Q: What surface of the target does this nanobody cover?

A: A patch of helices, strands and loops on mouse StAR-related lipid transfer protein 4 (Stard4). All structures and binding effects here are computed predictions, not measurements.

Q: The target sequence is: ASISTKLQNTLIQYHSIKEDEWRVAKKVKDVTVWRKPSEEFNGYLYKAQGVMDDVVNNVIDHIRPGPWRLDWDRLMTSLDVLEHFEENCCVMRYTTAGQLLNIISPREFVDFSYTVGYEEGLLSCGVSVEWSETRPEFVRGYNHPCGWFCVPLKDSPSQSLLTGYIQTDLRGMIPQSAVDTAMASTLANFYSDLRKGLR

The starting binder is: EVQLVESGGGLVQPGGSLRLSCAASGFTFSSYSYIGWVRRAPGKGEELVARINPSGGSTSYADSVKGRFTISADISKNTAYLQMNSLRVEDTAVYYCARKSGWSYSGTKAFDYWGQGTLVTVSS

The predicted pose of the binder on its target:
């Protein structure tokens, strides 16, 4: 099977994980962040969910690689499309700002990105790929299969439900408590920042 | 050669409507770039009034025009549009169509190609 098919199936499998396997990691307003041990690496698979006051297409267009992402995502500092295969898939390289007073120094990721239909909505998913070029100002992190499901709310078609699955190996020498704090906070901030970008 | 050609400007009374067009050539619309409408009024700097990702149809508007202006695109004609309704005197400006190439989003949000502009005058 293609990398895109395997990635899609993995995200659908995560979306089927039963509620009792998750532990709440953080709750801010109407956004809940859960986690469970990752099967991909020594760390956690995070789940986040919240309602967006916009339609699926607009929400996902602001998340997937494209012109909107750096307008709203205060963690992301650059985004480059390195290879373009189709309108719905590419290899991108992005960078993140330092966190927790630079205890987590700036990272870069090189990810395959794939966007596809899911039910009446969309799934935008990704996974890191090998890329030989490195840059000394960044630590190369690794995203294990991750993605965002966005479907319309049944009784409110101008709104959508956004559910994310994230498992990032930040690499380097970072205390685990700092990693755990940063991951939960990053997911909660993602929603608040995206809501501002959609206004 | 990338070119953006605006049309549709003119004189209109307050409360009226105009539709601006931006015909693009030398590139095709994609999900990795956006088209914007920027206006320049006398005594004011440039104001980004609307943006669209033509492939996906997602949009963004300045607060000053929300609910009155609608940006759209027709991929088959390689053309973007700005429908301007309920026009006010303060909407008087030269309106420019502009493009941001989508292959790198680092740094500035500056547009890399601009049209010649089309004048919109709202006056009784």
């Amino acid at each position: 099977a293609s990398i895109s098919t395997k990635l899609q199936n993995t995200l659908i499998q995560y979306h089927s994980i039963k509620e009792d396997e998750w532990r709440v990691a953080k709750k801010v307003k109407d956004v809940t962040v859960w986690r469970k041990p990752s099967e991909e690496f020594n760390g956690y698979l995070y789940k986040a969910q919240g309602v967006m006051d916009d339609v699926v297409n607009n929400v996902i267009d602001h998340i997937r690689p494209g012109p909107w992402r750096l307008d709203w995502d205060r963690l992301m500092t650059s985004l480059d499309v390195l290879e373009h295969f189709e309108e719905n898939c590419c290899v991108m390289r992005y960078t993140t700002a330092g966190q927790l007073l630079n205890i987590i120094s700036p990272r870069e990721f090189v990810d395959f990105s794939y966007t596809v239909g899911y039910e009446e909505g969309l799934l935008s998913c990704g996974v890191s790929v090998e890329w030989s070029e490195t840059r000394p100002e960044f630590v190369r992190g690794y995203n294990h299969p991750c993605g965002w499901f966005c479907v319309p709310l049944k009784d409110s078609p101008s709104q959508s439900l956004l559910t994310g699955y994230i498992q990032t190996d930040l690499r380097g020498m970072i205390p685990q408590s700092a990693v755990d704090t940063a991951m939960a906070s990053t997911l909660a901030n993602f929603y608040s920042d995206l809501r501002k970008g959609l206004r | 050669e990338v070119q953006l050609v605006e049309s549709g400007g003119g004189l209109v009374q307050p409360g009226g409507s105009l539709r601006l067009s931006c015909a693009a050539s030398g590139f095709t619309f994609s999900s990795y770039s956006y088209i914007g409408w920027v206006r320049r009024a006398p005594g004011k700097g440039e104001e980004l009034v609307a943006r669209i990702n033509p492939s996906g149809g997602s949009t963004s508007y300045a607060d000053s025009v929300k609910g009155r202006f609608t940006i759209s695109a027709d991929i088959s004609k390689n053309t973007a549009y700005l429908q301007m309704n309920s026009l006010r005197v303060e909407d008087t400006a030269v309106y420019y169509c502009a493009r941001k190439s989508g292959w790198s989003y680092s740094g500035t949000k500056a547009f890399d190609y601009w049209g010649q502009g089309t004048l919109v005058t709202v006056s009784s």

Numbering runs sequentially along each chain, not by an antibody scheme. What do the binder swaps Asn53Ser in CDR2 and Ser101Pro in CDR3 do?

A: They are expected to help, and this becomes the running best. The starting binder has no reliable placement, whereas this one settles with Ser53 against target Trp68. A smaller side chain may fit better beside that ring, but Pro101, though without a lasting contact, could also contribute.

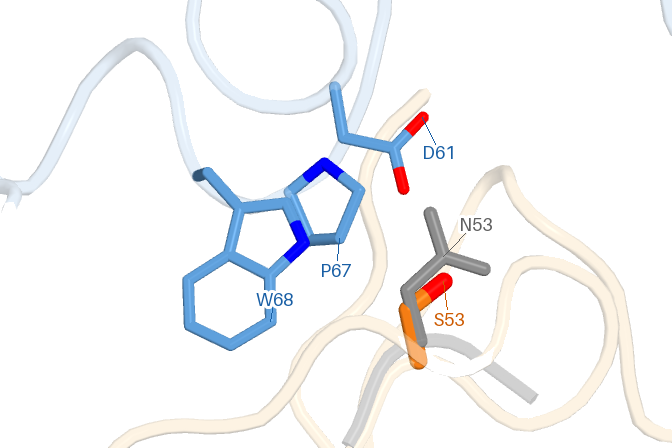
Asn53Ser, with the old side chain gray, the new one orange, and target Asp61, Pro67 and Trp68 blue. In every panel, a dashed line is a polar contact in that particular model; a bond that most other predictions lack is treated as absent in the text.

Q: What about Ser58Leu and Thr59Val in CDR2, with Lys100Ile, Gly107Asn and Thr108Asn in CDR3?

A: These are expected to hurt badly, leaving no dependable pose. In the running best, Ser58 hydrogen-bonds to target Asn58 and Asp61, and Lys100 forms a salt bridge with target Asp71; the other three only graze the surface. Hydrophobic side chains cannot supply those polar bonds, a plausible cause.

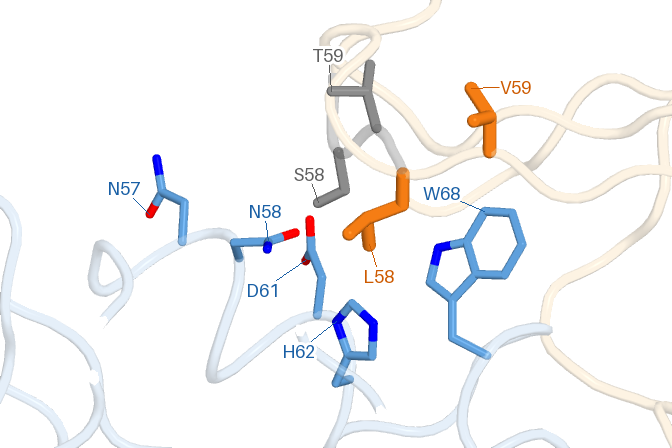
Ser58Leu and Thr59Val, with target Asn57, Asn58, Asp61, His62 and Trp68.

Q: And Pro101Ser, Trp103Thr, Ser104Thr, Ser106Thr and Ala110Tyr, all in CDR3?

A: This step is expected to help, and all five carry forward. Thr104 hydrogen-bonds to target Asp80, which serine only brushed. Thr103 gives up tryptophan's packing against target Val81 but keeps the backbone hydrogen bond, suggesting the ring is dispensable. The others touch little or nothing, and no swap can be credited alone.

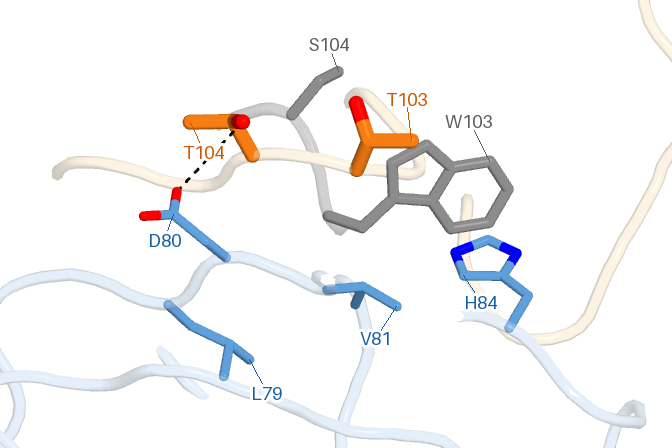
Trp103Thr and Ser104Thr, with target Leu79, Asp80, Val81 and His84.

Q: How do Ser31Ala and Tyr34Met in CDR1 fare alongside Ser58Trp, Thr104His and Thr106Tyr?

A: They are expected to hurt severely, and the binder's placement becomes uncertain. Ser31, Tyr34, Ser58 and Thr104 had hydrogen-bonded to target Glu87, Asp71, Asp61 and Asp80, respectively. Removing hydroxyls that suit those acids probably matters, and tryptophan may crowd its site.

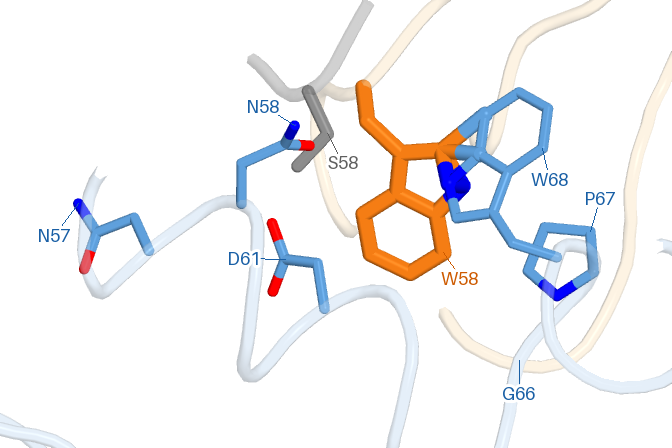
Ser58Trp, with target residues including Asn58, Asp61 and Trp68.

Q: What happens with Ile35Met in CDR1 and Tyr110Ala?

A: Predicted binding is essentially unchanged, so the running best stays. Neither position holds a steady contact before or after.

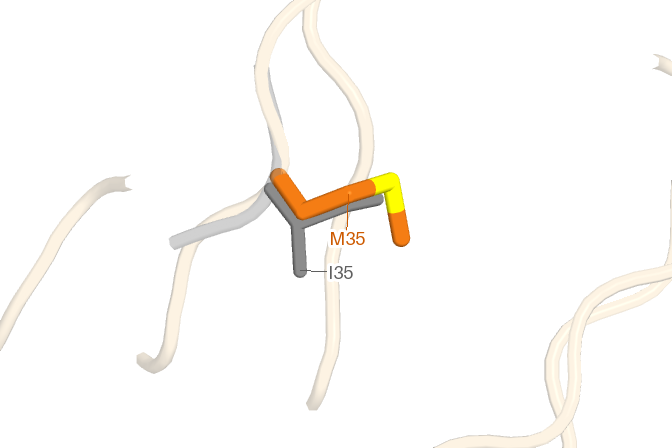
Ile35Met, with no target residue near enough to draw.

Q: Suppose Tyr110Ala comes with Thr108Tyr instead?

A: That pair is expected to hurt. Thr108 rests against target Leu70 and Asp71, while tyrosine finds no stable partner. Backbone bonds to target Leu79 and Val81 also disappear. Since Tyr110Ala looked harmless in the previous step, the bulky Tyr108 probably displaces the loop.

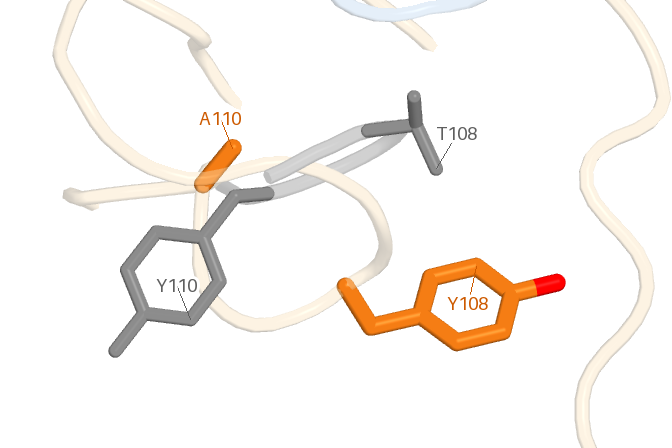
Thr108Tyr and Tyr110Ala, with the old binder overlaid on the new pose and no target residue in drawing range.

Q: What of Arg51Met and Ser58Arg in CDR2, plus Thr108Val and Lys109Arg in CDR3?

A: They are expected to hurt greatly, with no trustworthy pose remaining. Arg51 had lain against target Trp68 and paired with target Asp71, a salt bridge methionine cannot make. A long arginine may also fit poorly where Ser58 bonded. Thr108 and Lys109 contacted target Asp71 too, so blame cannot be apportioned.

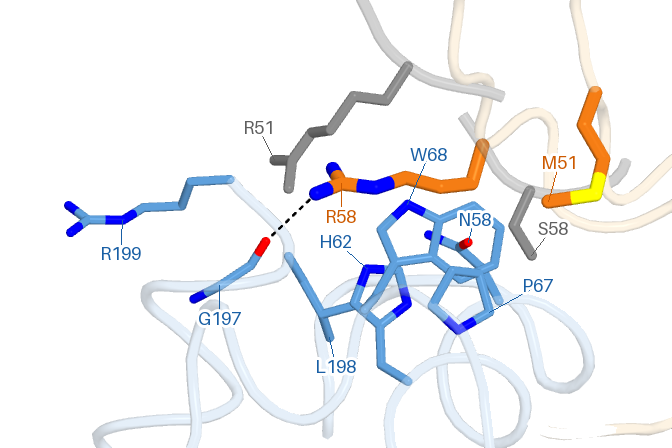
Ser58Arg and Arg51Met, with target residues including Asn58, His62, Pro67 and Trp68.

Q: How about Gly102Ala, Thr104Val and Tyr110Ala in CDR3?

A: The expected effect is neutral, and they are not kept. Ala102 gains packing against target Gly66 and a backbone bond to target Val81. However, Val104 cannot keep threonine's bond to target Asp80, and binder Tyr105 loses contacts with target Gly66, Pro67 and Leu79. Gains and losses may cancel.

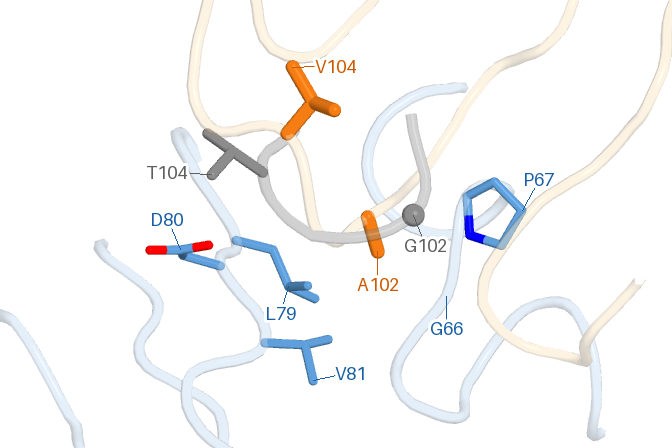
Gly102Ala and Thr104Val, with target Gly66, Pro67, Leu79, Asp80 and Val81.

Q: And Gly102Ala, Thr104Val and Tyr110Ala together with Ser101Thr and Tyr105Ser?

A: This combination is expected to help and becomes the running best. Ala102 meets target Gly66, where Tyr105 had packed, while Ser105 and Thr101 make no steady contact. Backbone bonds to target Leu79 and Val81 are lost, so contacts alone do not explain the gain. Comparison with the previous step points to the two added swaps; perhaps serine leaves room for Ala102.

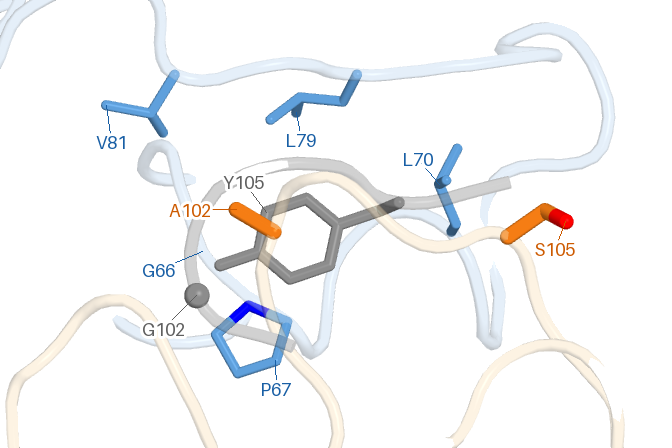
Tyr105Ser and Gly102Ala, with target Gly66, Pro67, Leu70, Leu79 and Val81.

Q: What follows from Gly36His in CDR1 with Thr101Ser?

A: They are expected to hurt heavily, and the binder no longer docks convincingly. Neither position had a steady target contact, so the cause may be internal: histidine might not fit where the fold has a glycine.

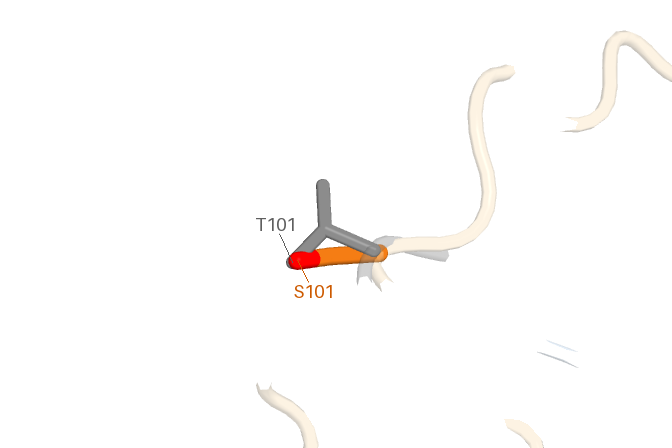
Thr101Ser, with no target residue close enough to show.

Q: What if Thr101Ser accompanies Ser33Thr in CDR1 and Ser53Thr?

A: That is expected to hurt slightly. Thr33 skims target Pro67 as serine did, and Thr53 adds a hydrogen bond to target Trp68. Meanwhile, binder Lys100 loses its bond to the backbone of target Pro67, which may outweigh the addition.

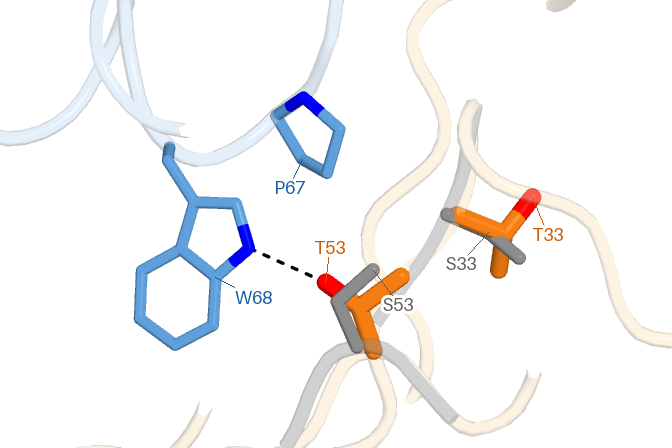
Ser53Thr and Ser33Thr, with target Pro67 and Trp68.

Q: And Ser33Ile with Thr101Ser?

A: These are expected to help, and both enter the running best. Ile33 still only grazes target Pro67 and Ser101 has no steady partner, but binder Thr103 now packs against target Val81. Any benefit seems indirect, perhaps through loop shape. It also makes Gly36His the likelier culprit earlier.

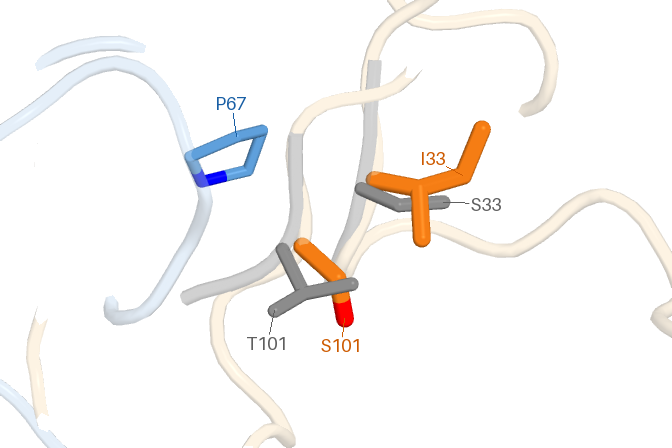
Ser33Ile and Thr101Ser, with target Pro67.

Q: What do Val104Ile and Thr108Val do?

A: They are expected to hurt a little. Ile104 engages target Ser78, Leu79 and Asp80 more than valine did, but Val108 loses threonine's light touch on target Leu70. Binder Ala102 and Thr103 also release target Val81, and binder Lys109 leaves target Leu70, apparently a poor trade.

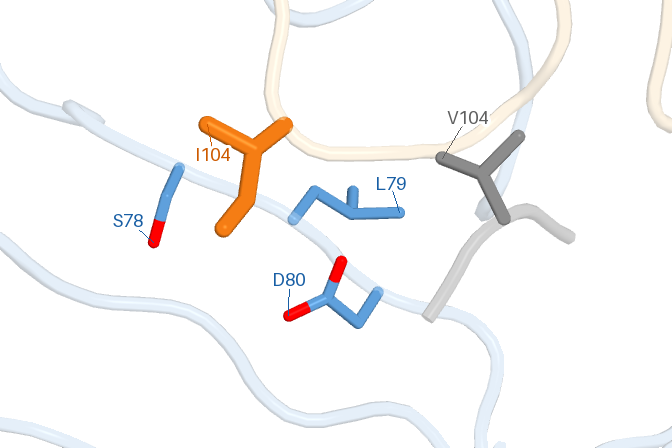
Val104Ile, with target Ser78, Leu79 and Asp80 and the old binder overlaid on the new pose.

Q: How does Ser105Asp fare with Thr108Ile?

A: The pair is expected to hurt. Ser105 lightly touched target Asp80, and aspartate puts a negative charge beside that acid, probably causing repulsion. Ile108 makes no steady contact. The loop gains contacts with target Thr77 and Ser78 but loses others with target Val81.

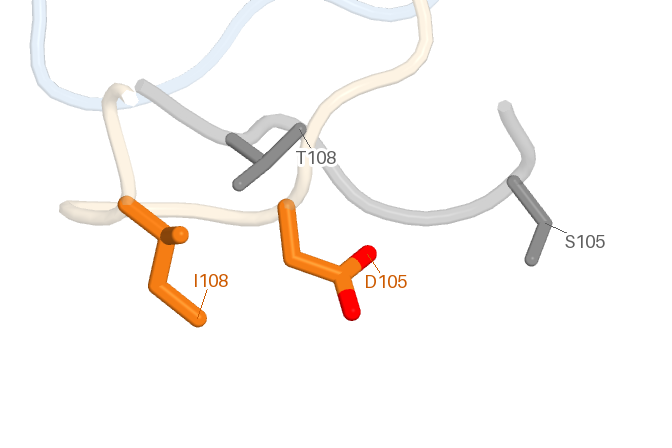
Ser105Asp and Thr108Ile, with the old binder overlaid on the new pose and no target residue in drawing range.

Q: What about Arg51Lys and Lys100Arg?

A: They are expected to hurt, despite preserving charge. Both salt bridges to target Asp71 survive, as does packing on target Trp68 and Pro67. Binder Gly56 loses its backbone bond to target Asn57, but other contacts appear, so there is no clear explanation.

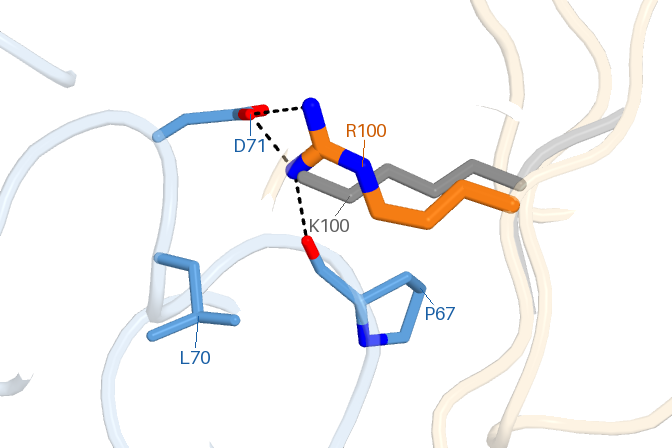
Lys100Arg, with target Pro67, Leu70 and Asp71.

Q: And Ala102Leu, Val104Ile and Thr108Ile?

A: This step is expected to hurt. Leu102 touches more of the target but loses alanine's backbone bond to target Val81. Ile104 shifts to target Thr77 and Ser78, while binder Ile108 and Lys109 lose touch with target Leu70. The extra bulk may push the loop out of position.

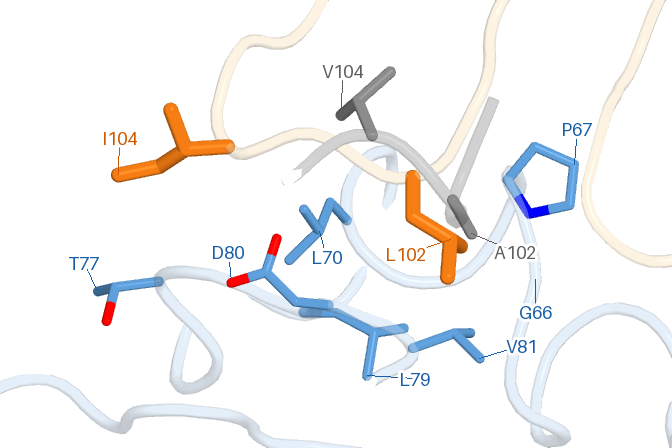
Ala102Leu and Val104Ile, with target residues including Gly66, Thr77, Leu79, Asp80 and Val81.

Q: Which design comes out best overall?

A: The one from the Ser33Ile and Thr101Ser step. Relative to the start, it carries Ser33Ile, Asn53Ser, Gly102Ala, Trp103Thr, Ser104Val, Tyr105Ser and Ser106Thr. It is predicted to bind far better, with moderate confidence in the interface.

Its sequence is: EVQLVESGGGLVQPGGSLRLSCAASGFTFSSYIYIGWVRRAPGKGEELVARISPSGGSTSYADSVKGRFTISADISKNTAYLQMNSLRVEDTAVYYCARKSATVSTGTKAFDYWGQGTLVTVSS

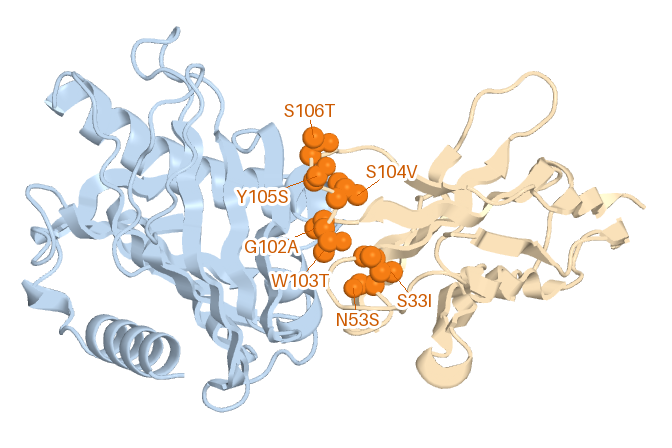
The whole final complex, with the target pale blue, the binder pale orange and side chains that differ from the start as orange spheres.

Q: So what does this target want from a binder?

A: The predictions favor a core around target Pro67, Trp68 and Asp71. Binder Arg51 and Lys100 supply positive charge, Tyr34 supplies a ring and a hydroxyl, and the small Ser53 and Ser60 sit against the tryptophan. Around this, binder Ser58 hydrogen-bonds to target Asn58 and Asp61, binder Ser31 bonds to target Glu87, and binder Tyr32 lays its ring against target Val81, His84 and Cys90.

In CDR3 they favor compact residues, with Ala102 and Thr103 holding target Val81, while Lys109 rests on target Leu70. Every step replacing binder Thr108 fares worse, though none changes it alone. The predictions argue against stripping polar partners from the target's acids, placing negative charge near target Asp80, and adding bulk at binder positions 36, 58 or 108, or beyond alanine at 102.